Interviewer: The target is a DUF721 domain-containing protein from Bacteroidia. The site mixes greasy helical surfaces with a beta strand lined by polar and charged side chains, so a binder has to cover hydrocarbon while satisfying hydrogen bonds. Ours is a nanobody, and both chains are numbered sequentially, with no antibody numbering scheme.

Target sequence: MRRSNTQNLGQLLKDFVRDQRIDGKMKELEVVGHCQEMLGQTMGRYLRHISVKDGVLYLDLESSVVRSELMMLREELRARLNEKMGEEVIRKVVLR

Starting nanobody: QVQLVESGGGLVQAGGSLRLSCVVSGSISSNNIHGWYRQAPGKQRELVAAIVGDDLEQYVDSVKGRFTISKDNAKKTVYLQMNSLKPEDTADYFCNLLLIDDPITLVWGQGTQVTVSS

Co-folded model of the target and the binder:
């Protein structure tokens, strides 16, 4: 039996990657975690899906107002996520 | 497209019990993590419990022995059984699902409120 001090999604993902031998998806999992941490506190009620495929971040938002506001910040979000990763992982942000 | 819907929240006296349900619509891969999170007013959303695939359960220390995460694959439902509830368990409870697939996808439900009166 293992006690866990998992505090947030980021730590859970790191533990999962280690346990499931999915190292090839590590950067994508990590950036999903960063995105959730950045957006979840302020617009988490509207953020239903975060997806990453081939360097593209897809965000599904339930509010057209929130989507419009985030549209104006897409490049800032991309830049901040890549800064947290230390490399260019996300090349494009798509709001759906 | 995968969607999650929580239910089962409500008002309960301290010491009471509630069972939260999270129904998954859509097709999901077996390589997944379901989690329950909660957010009290003025606080950040925090992990409460998670189940990796069908086997590995994890809990935050404050709920160990009181809360149990489980899943019913036939009903595509994840549960949080909450026993011995305390006022500090009062929060909005959210389920999520991380699909380790192509694409990697994190899905959230809309939440269900749990209020525990003293």
């Amino acid at each position: 039996m293992r006690r866990s001090n998992t505090q947030n999604l980021g730590q859970l993902l790191k533990d999962f990657v280690r346990d499931q031998r999915i190292d090839g998806k590590m950067k994508e999992l990590e950036v999903v975690g960063h995105c959730q941490e950045m957006l979840g506190q302020t617009m988490g009620r509207y953020l239903r899906h975060i997806s990453v495929k081939d360097g593209v971040l897809y965000l599904d938002l339930e509010s057209s107002v929130v989507r419009s506001e985030l549209m104006m910040l897409r490049e800032e979000l991309r830049a901040r996520l890549n800064e947290k990763m230390g490399e260019e992982v996300i090349r494009k942000v798509v709001l759906r | 497209q995968v969607q999650l819907v929580e239910s089962g929240g409500g008002l309960v006296q301290a010491g009471g019990s509630l069972r939260l349900s999270c129904v998954v619509s859509g097709s999901i891969s077996s390589n997944n993590i379901h989690g329950w999170y909660r957010q009290a007013p003025g606080k950040q959303r925090e992990l409460v419990a998670a189940i990796v695939g069908d086997d590995l359960e994890q809990y935050v220390d404050s709920v160990k022995g009181r809360f149990t995460i489980s899943k019913d694959n036939a009903k595509k439902t994840v549960y949080l059984q909450m026993n011995s509830l305390k006022p500090e368990d009062t929060a909005d409870y959210f389920c999520n699902l991380l699909l380790i697939d192509d694409p990697i996808t994190l899905v959230w439900g809309q939440g269900t409120q749990v209020t525990v009166s003293s």

Designer: All structures and effects on binding here are computed, and none has been tested by experiment. Each mutant is compared with the parent, meaning the best design up to that point.

Interviewer: What does L56D, in the nanobody's CDR2 loop, do?

Designer: Predicted binding is much weaker, and the model cannot place the mutant reliably. L56 has no consistent target contact in the parent, so contacts don't explain this. A new negative charge near the target's D19 may be unwelcome. Leucine stays.

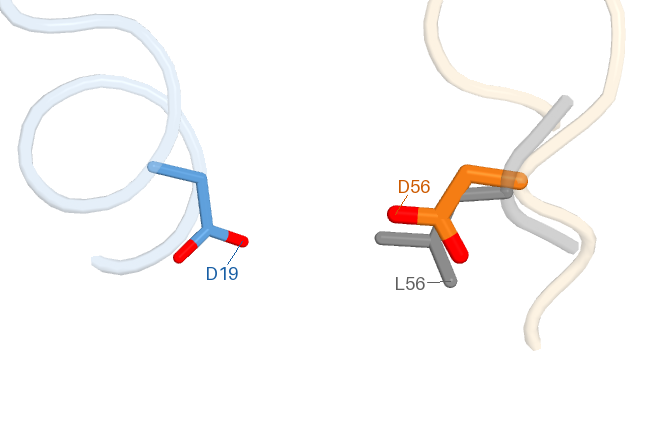
L56D overlaid on the parent's pose near target D19, with the old side chain gray, the new one orange and target residues blue. The close-ups each come from a single predicted structure, whose polar contacts are dashed; some don't hold up in repeat predictions, and the text doesn't count them.

Interviewer: And Y59F, further along CDR2?

Designer: It scores about level with the parent. Neither ring keeps a contact with the target, so the missing hydroxyl probably has no job at the interface. Elsewhere, a hydrogen bond from nanobody Q44 to target Q41 disappears. We keep tyrosine.

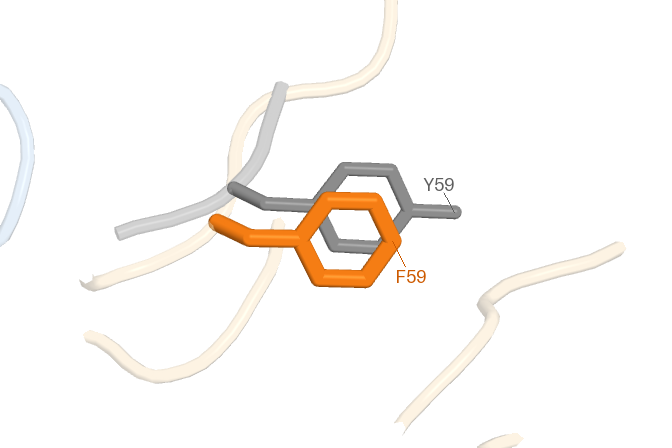
Y59F, with no target residue close enough to draw.

Interviewer: How does I104V fare, in CDR3?

Designer: It outperforms the parent in silico. Valine rests against the target's K25, E28 and L29, as isoleucine does, and keeps the backbone hydrogen bond to target V52. The nanobody's Q44 loses its hydrogen bond, but its I100 gains contact with target I22 and K25. Removing one carbon may let the loop settle more closely against the helices. I104V joins the parent.

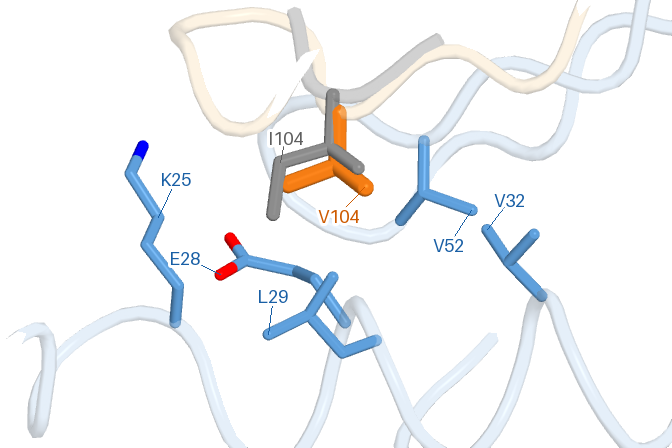
I104V among target K25, E28, L29, V32 and V52.

Interviewer: What about Q58F, in CDR2?

Designer: Predicted binding is essentially unchanged. Glutamine only grazes target Q7 and L12, whereas phenylalanine lies against target M38, L73, E76, L77 and R80. Those contacts belong to a different pose of the nanobody, so they can't be read as additions to the existing interface. The mutation is not kept.

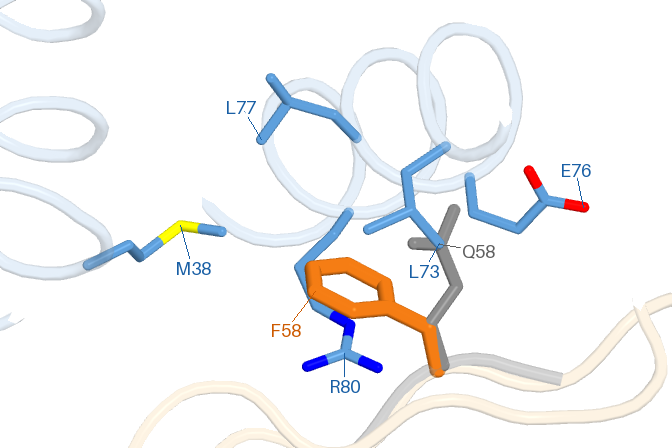
Q58F beside target M38, L73, E76, L77 and R80, with the parent overlaid on the mutant's pose.

Interviewer: What happens with L106D, in CDR3?

Designer: The mutant is far less likely to bind, by the model, which finds no convincing complex. L106 nestles among target L9, V32, Q36 and I50, and its backbone hydrogen-bonds to that of I50. Aspartate would have to shed water to enter this mostly greasy pocket, with no positive partner to compensate. That is the likely reason, and leucine remains.

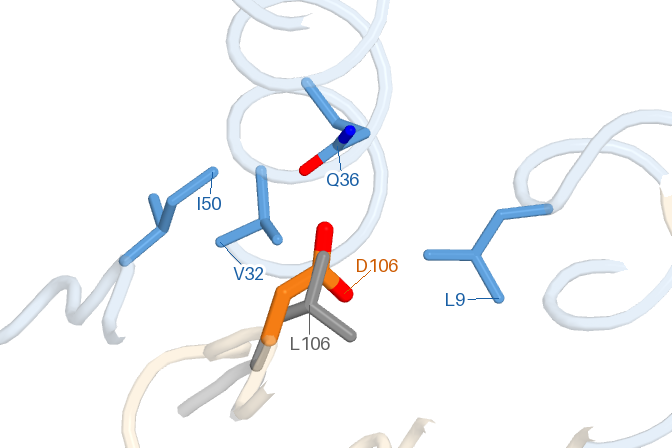
L106D overlaid on the parent's pose, with target L9, V32, Q36 and I50.

Interviewer: And V104H, in the same loop?

Designer: It scores far below the parent and has no dependable pose. Valine fits against target K25, E28 and L29 while pairing with the backbone of target V52. Histidine is wider and more polar. Since valine also outscores isoleucine, I infer that this space favors a compact hydrocarbon. V104 stays.

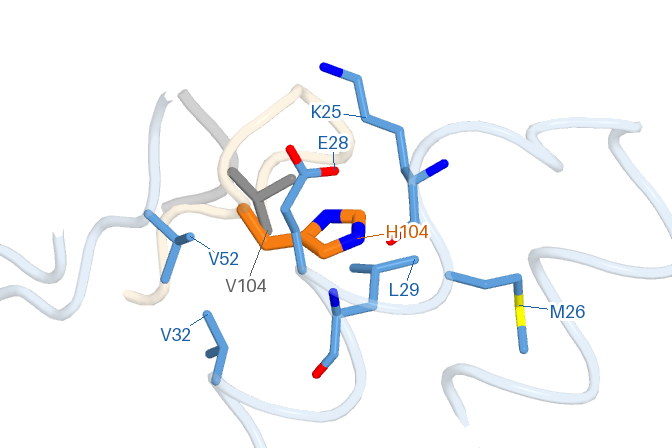
V104H overlaid on the parent's pose, with target K25, M26, E28, L29, V32 and V52.

Interviewer: What does the model make of Q58Y, in CDR2?

Designer: Predicted binding is stronger. In place of glutamine's glancing contacts with target Q7 and L12, tyrosine leans on target T6 and hydrogen-bonds to its backbone. Phenylalanine offers the ring alone and brings no gain, so the hydroxyl may be what helps, although phenylalanine's different pose clouds the comparison. Q58Y is carried forward.

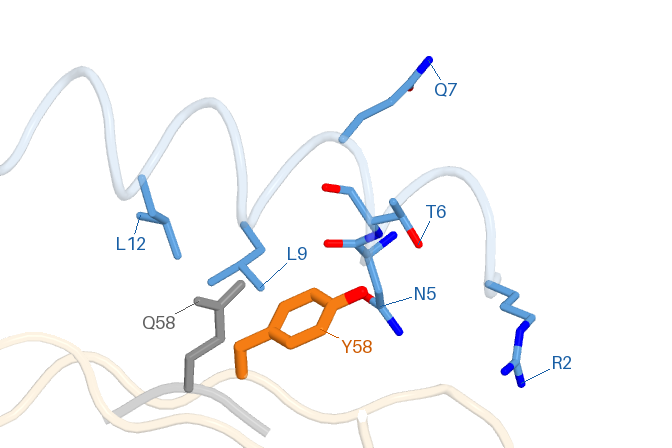
Q58Y near target R2, N5, T6, Q7, L9 and L12.

Interviewer: And Y58G, at that same position?

Designer: It underperforms badly in silico, and its placement becomes uncertain. Glycine has no side chain to hold target T6. That can't be the whole story, because glutamine manages with very little contact. Glycine may also make this stretch of the nanobody too flexible. Tyrosine is retained.

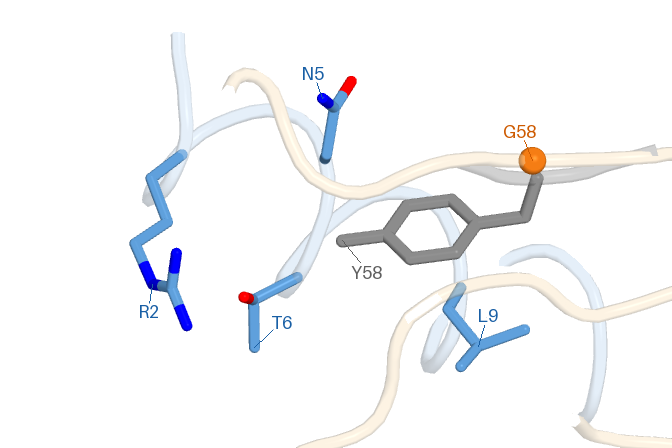
Y58G overlaid on the parent's pose, with target R2, N5, T6 and L9.

Interviewer: How about N32L, in CDR1?

Designer: Predicted binding is far weaker, with no trustworthy pose. N32 only brushes target F16. Leucine might seem a natural neighbor for an aromatic ring, and so faint a starting contact doesn't account for the drop. We stay with asparagine.

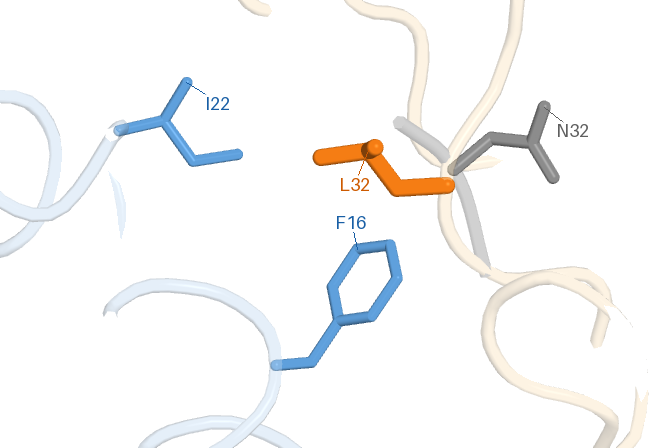
N32L overlaid on the parent's pose, near target F16 and I22.

Interviewer: What if the mutation is N32Y?

Designer: That mutant scores much the same as the parent. Tyrosine, like asparagine, hardly reaches target F16. Bulk alone is therefore an unlikely explanation for the leucine result. Perhaps the position prefers a side chain with a polar group, but that is tentative. The parent is unchanged.

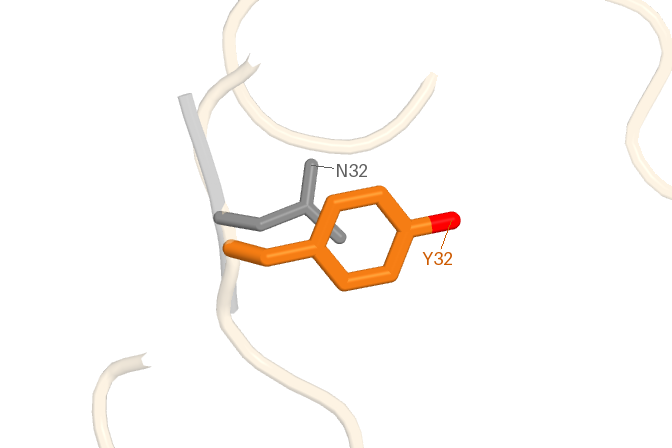
N32Y, with no target residue near enough to show.

Interviewer: What comes of D102E, in CDR3?

Designer: By the model, it is much less likely to bind. Aspartate forms a salt bridge with target K25. Glutamate has the same charge and one more methylene, yet it holds no lasting contact, and the pose shifts. The position of the charge seems to matter here. Aspartate stays.

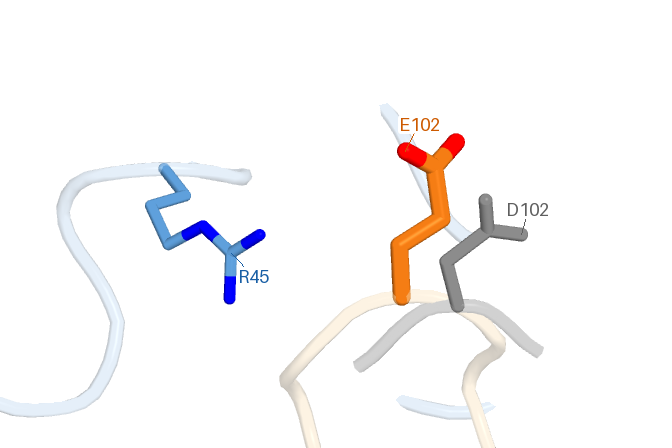
D102E near target R45, with the parent overlaid on the mutant's pose.

Interviewer: And V52A, in the nanobody's CDR2?

Designer: It scores above the parent. Valine touches target F16, while alanine touches both F16 and L12, and nanobody L56 now reaches target L12 too. A smaller side chain gaining partners suggests that valine holds the loop slightly away from this helix. V52A becomes part of the parent.

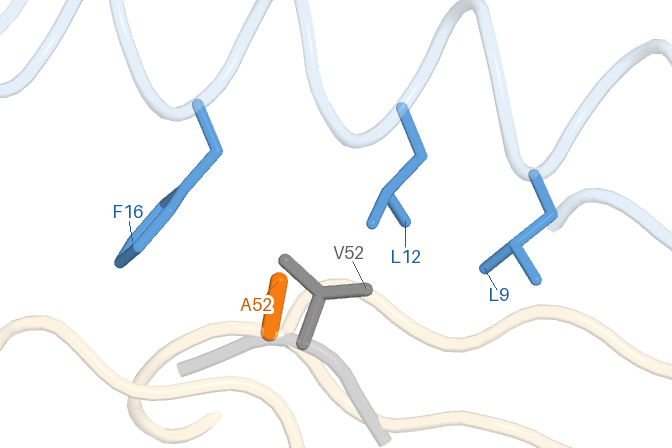
Nanobody V52A beside target L9, L12 and F16.

Interviewer: How does D102E do on this new parent?

Designer: Predicted binding is again much weaker, and this time no reliable pose emerges. In this parent, D102 forms salt bridges with both K25 and K53 of the target and lies against K53, despite the like charge of target D54 nearby. A longer side chain probably can't put its carboxylate in the same spot between the lysines. We keep D102.

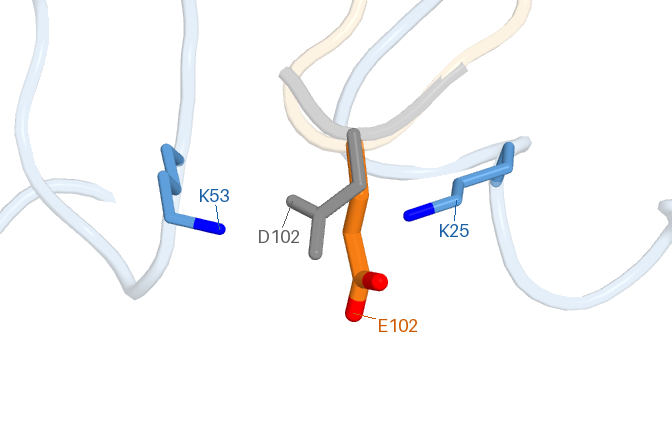
D102E overlaid on the parent's pose, with target K25 and K53.

Interviewer: What about L106F, in CDR3?

Designer: It falls far below the parent in silico. Phenylalanine keeps leucine's contacts with target V32 and Q36 and the backbone bond to I50, but no longer nestles against I50. New contacts elsewhere, from nanobody L56 to target D15 and from the nanobody's D101 backbone to target K25, don't make up for it. The pocket seems to need leucine's branched shape as well as its hydrophobicity, so leucine stays.

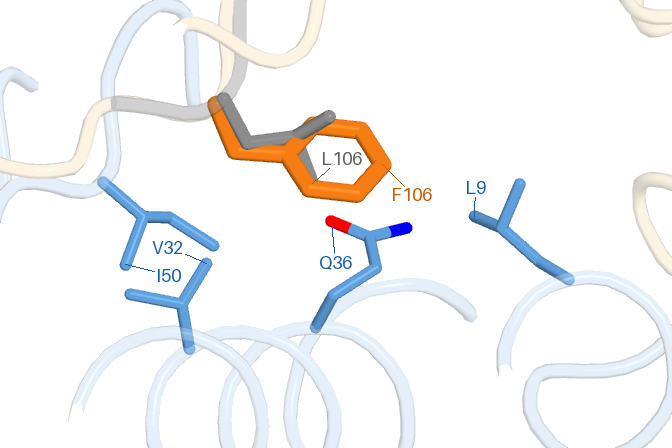
L106F among target L9, V32, Q36 and I50.

Interviewer: And L106P?

Designer: The model rates it far less likely to bind and cannot settle on a complex. Proline lacks a backbone NH and bends strands, which would be expected to disrupt the pairing with target I50. It also has less reach toward target V32 and Q36. L106 remains.

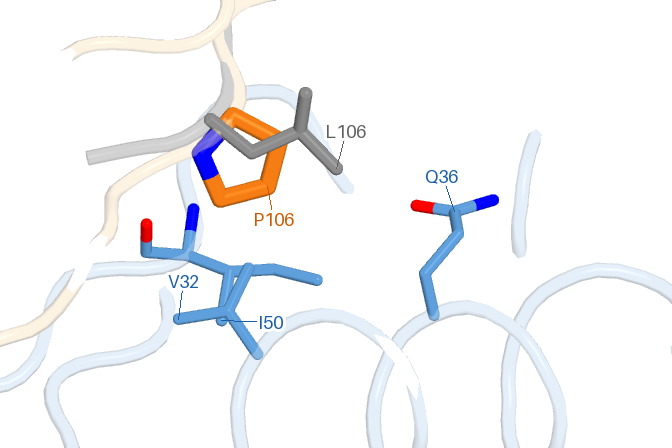
L106P overlaid on the parent's pose, with target V32, Q36 and I50.

Interviewer: What is the outcome of I100Y, also in CDR3?

Designer: It scores far below the parent, without a credible pose. Isoleucine is surrounded by target F16, I22, K25 and L29, a largely hydrophobic cluster. Tyrosine's long, rigid ring may not fit, and its hydroxyl could end up buried without a partner. Isoleucine is kept.

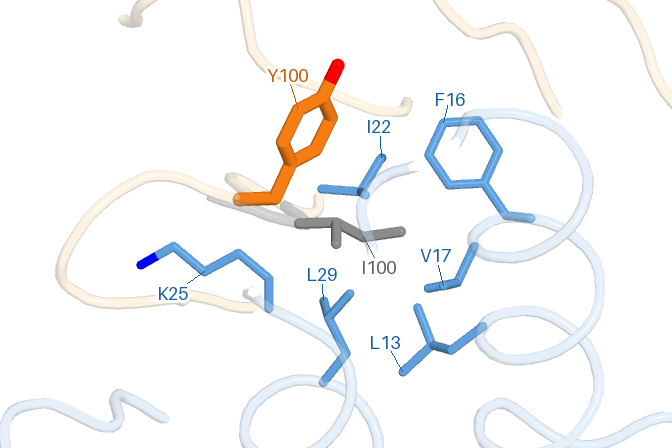
I100Y overlaid on the parent's pose, with target L13, F16, V17, I22, K25 and L29.

Interviewer: How does T105Y turn out, further along that loop?

Designer: Predicted binding weakens greatly. Threonine touches target S51 and hydrogen-bonds to it. Tyrosine still touches S51, but it also lies against target H49 and bonds there instead. The nanobody's D101 gains a backbone bond to target K25, while its D102 loses the salt bridge to target K53. I suspect the ring disturbs how the loop sits along the strand. Threonine stays.

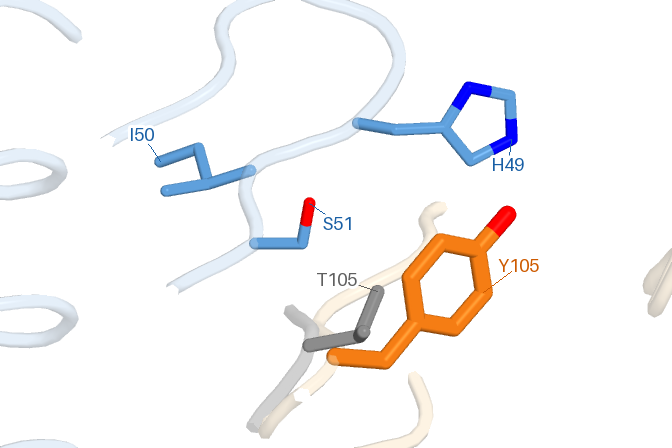
T105Y beside target H49, I50 and S51.

Interviewer: What does I33V do, in CDR1?

Designer: The mutant is more likely to bind, by the model. Isoleucine meets target L12, L13 and F16, and valine keeps only L13 and F16. Elsewhere, the nanobody's framework residue Q110 gains a hydrogen bond to target R48. The trim may let the whole nanobody seat itself better, though the local contacts alone don't explain the gain. I33V is adopted.

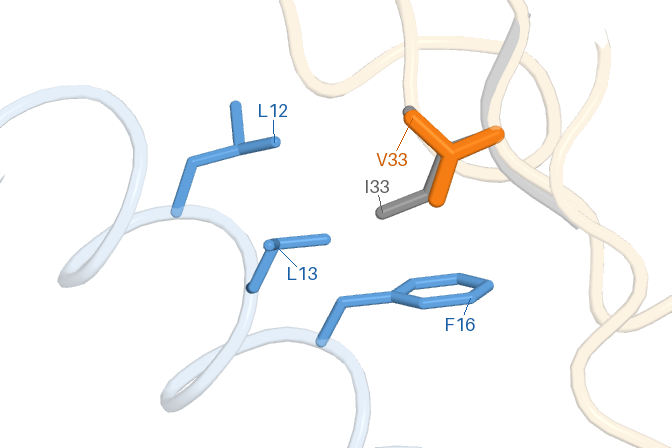
I33V against target L12, L13 and F16.

Interviewer: And P103Y, in CDR3?

Designer: There is no real change in predicted binding. Proline touches target S51 and K53, while tyrosine touches K53 and the target's own Y58. Nanobody N31 gains contact with target F16, and the backbones of nanobody D101 and D102 bond to target K25. In exchange, nanobody I100 loses target F16, D102 loses its bridge to target K53, and Q110 loses its bond to target R48. These changes appear to cancel, and proline stays.

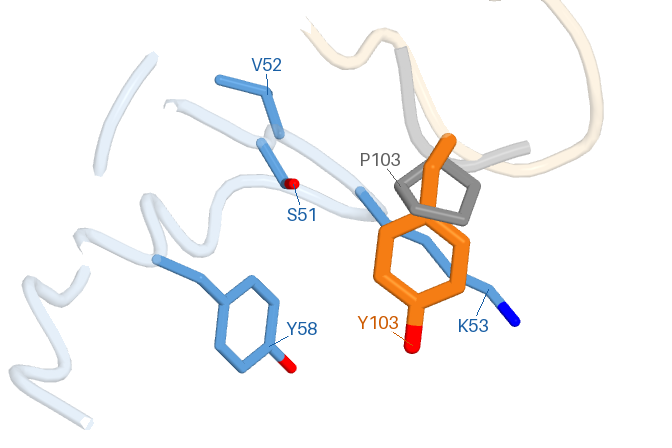
P103Y beside target S51, V52, K53 and Y58.

Interviewer: Which design is best overall?

Designer: The one carrying I33V, V52A, Q58Y and I104V. It scores far above the starting nanobody, and the model is confident about its interface.

Final nanobody: QVQLVESGGGLVQAGGSLRLSCVVSGSISSNNVHGWYRQAPGKQRELVAAIAGDDLEYYVDSVKGRFTISKDNAKKTVYLQMNSLKPEDTADYFCNLLLIDDPVTLVWGQGTQVTVSS

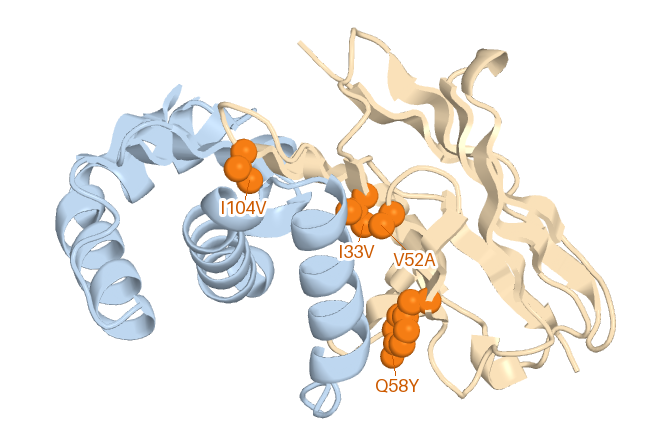
The final complex, with the target pale blue, the nanobody pale orange and the side chains that differ from the start as orange spheres.

Interviewer: So what does this target want from a binder?

Designer: The predictions favor a CDR3 that pairs with the target's strand, with the backbones of nanobody V104, L106 and W108 bonding to target V52, I50 and R48. Along that loop they favor isoleucine at 100 and compact valine at 104 against the helices, short acidic D102 between target K25 and K53, threonine at 105 for target S51, and leucine at 106 for the pocket around target V32 and I50.

Against target L12, L13 and F16, they favor small hydrophobic side chains, valine at nanobody position 33 and alanine at 52, with L56 alongside. Tyrosine is preferred at 58, though in the final model it rests on target N8 instead of T6, so its exact partner is uncertain.

They disfavor the rings tried at nanobody positions 100, 104, 105 and 106, aspartate at 56 or 106, proline at 106, glycine at 58, leucine at 32 and glutamate at 102. Three of the four retained mutations make a hydrophobic side chain smaller, which suggests that this site rewards a close fit more than added bulk.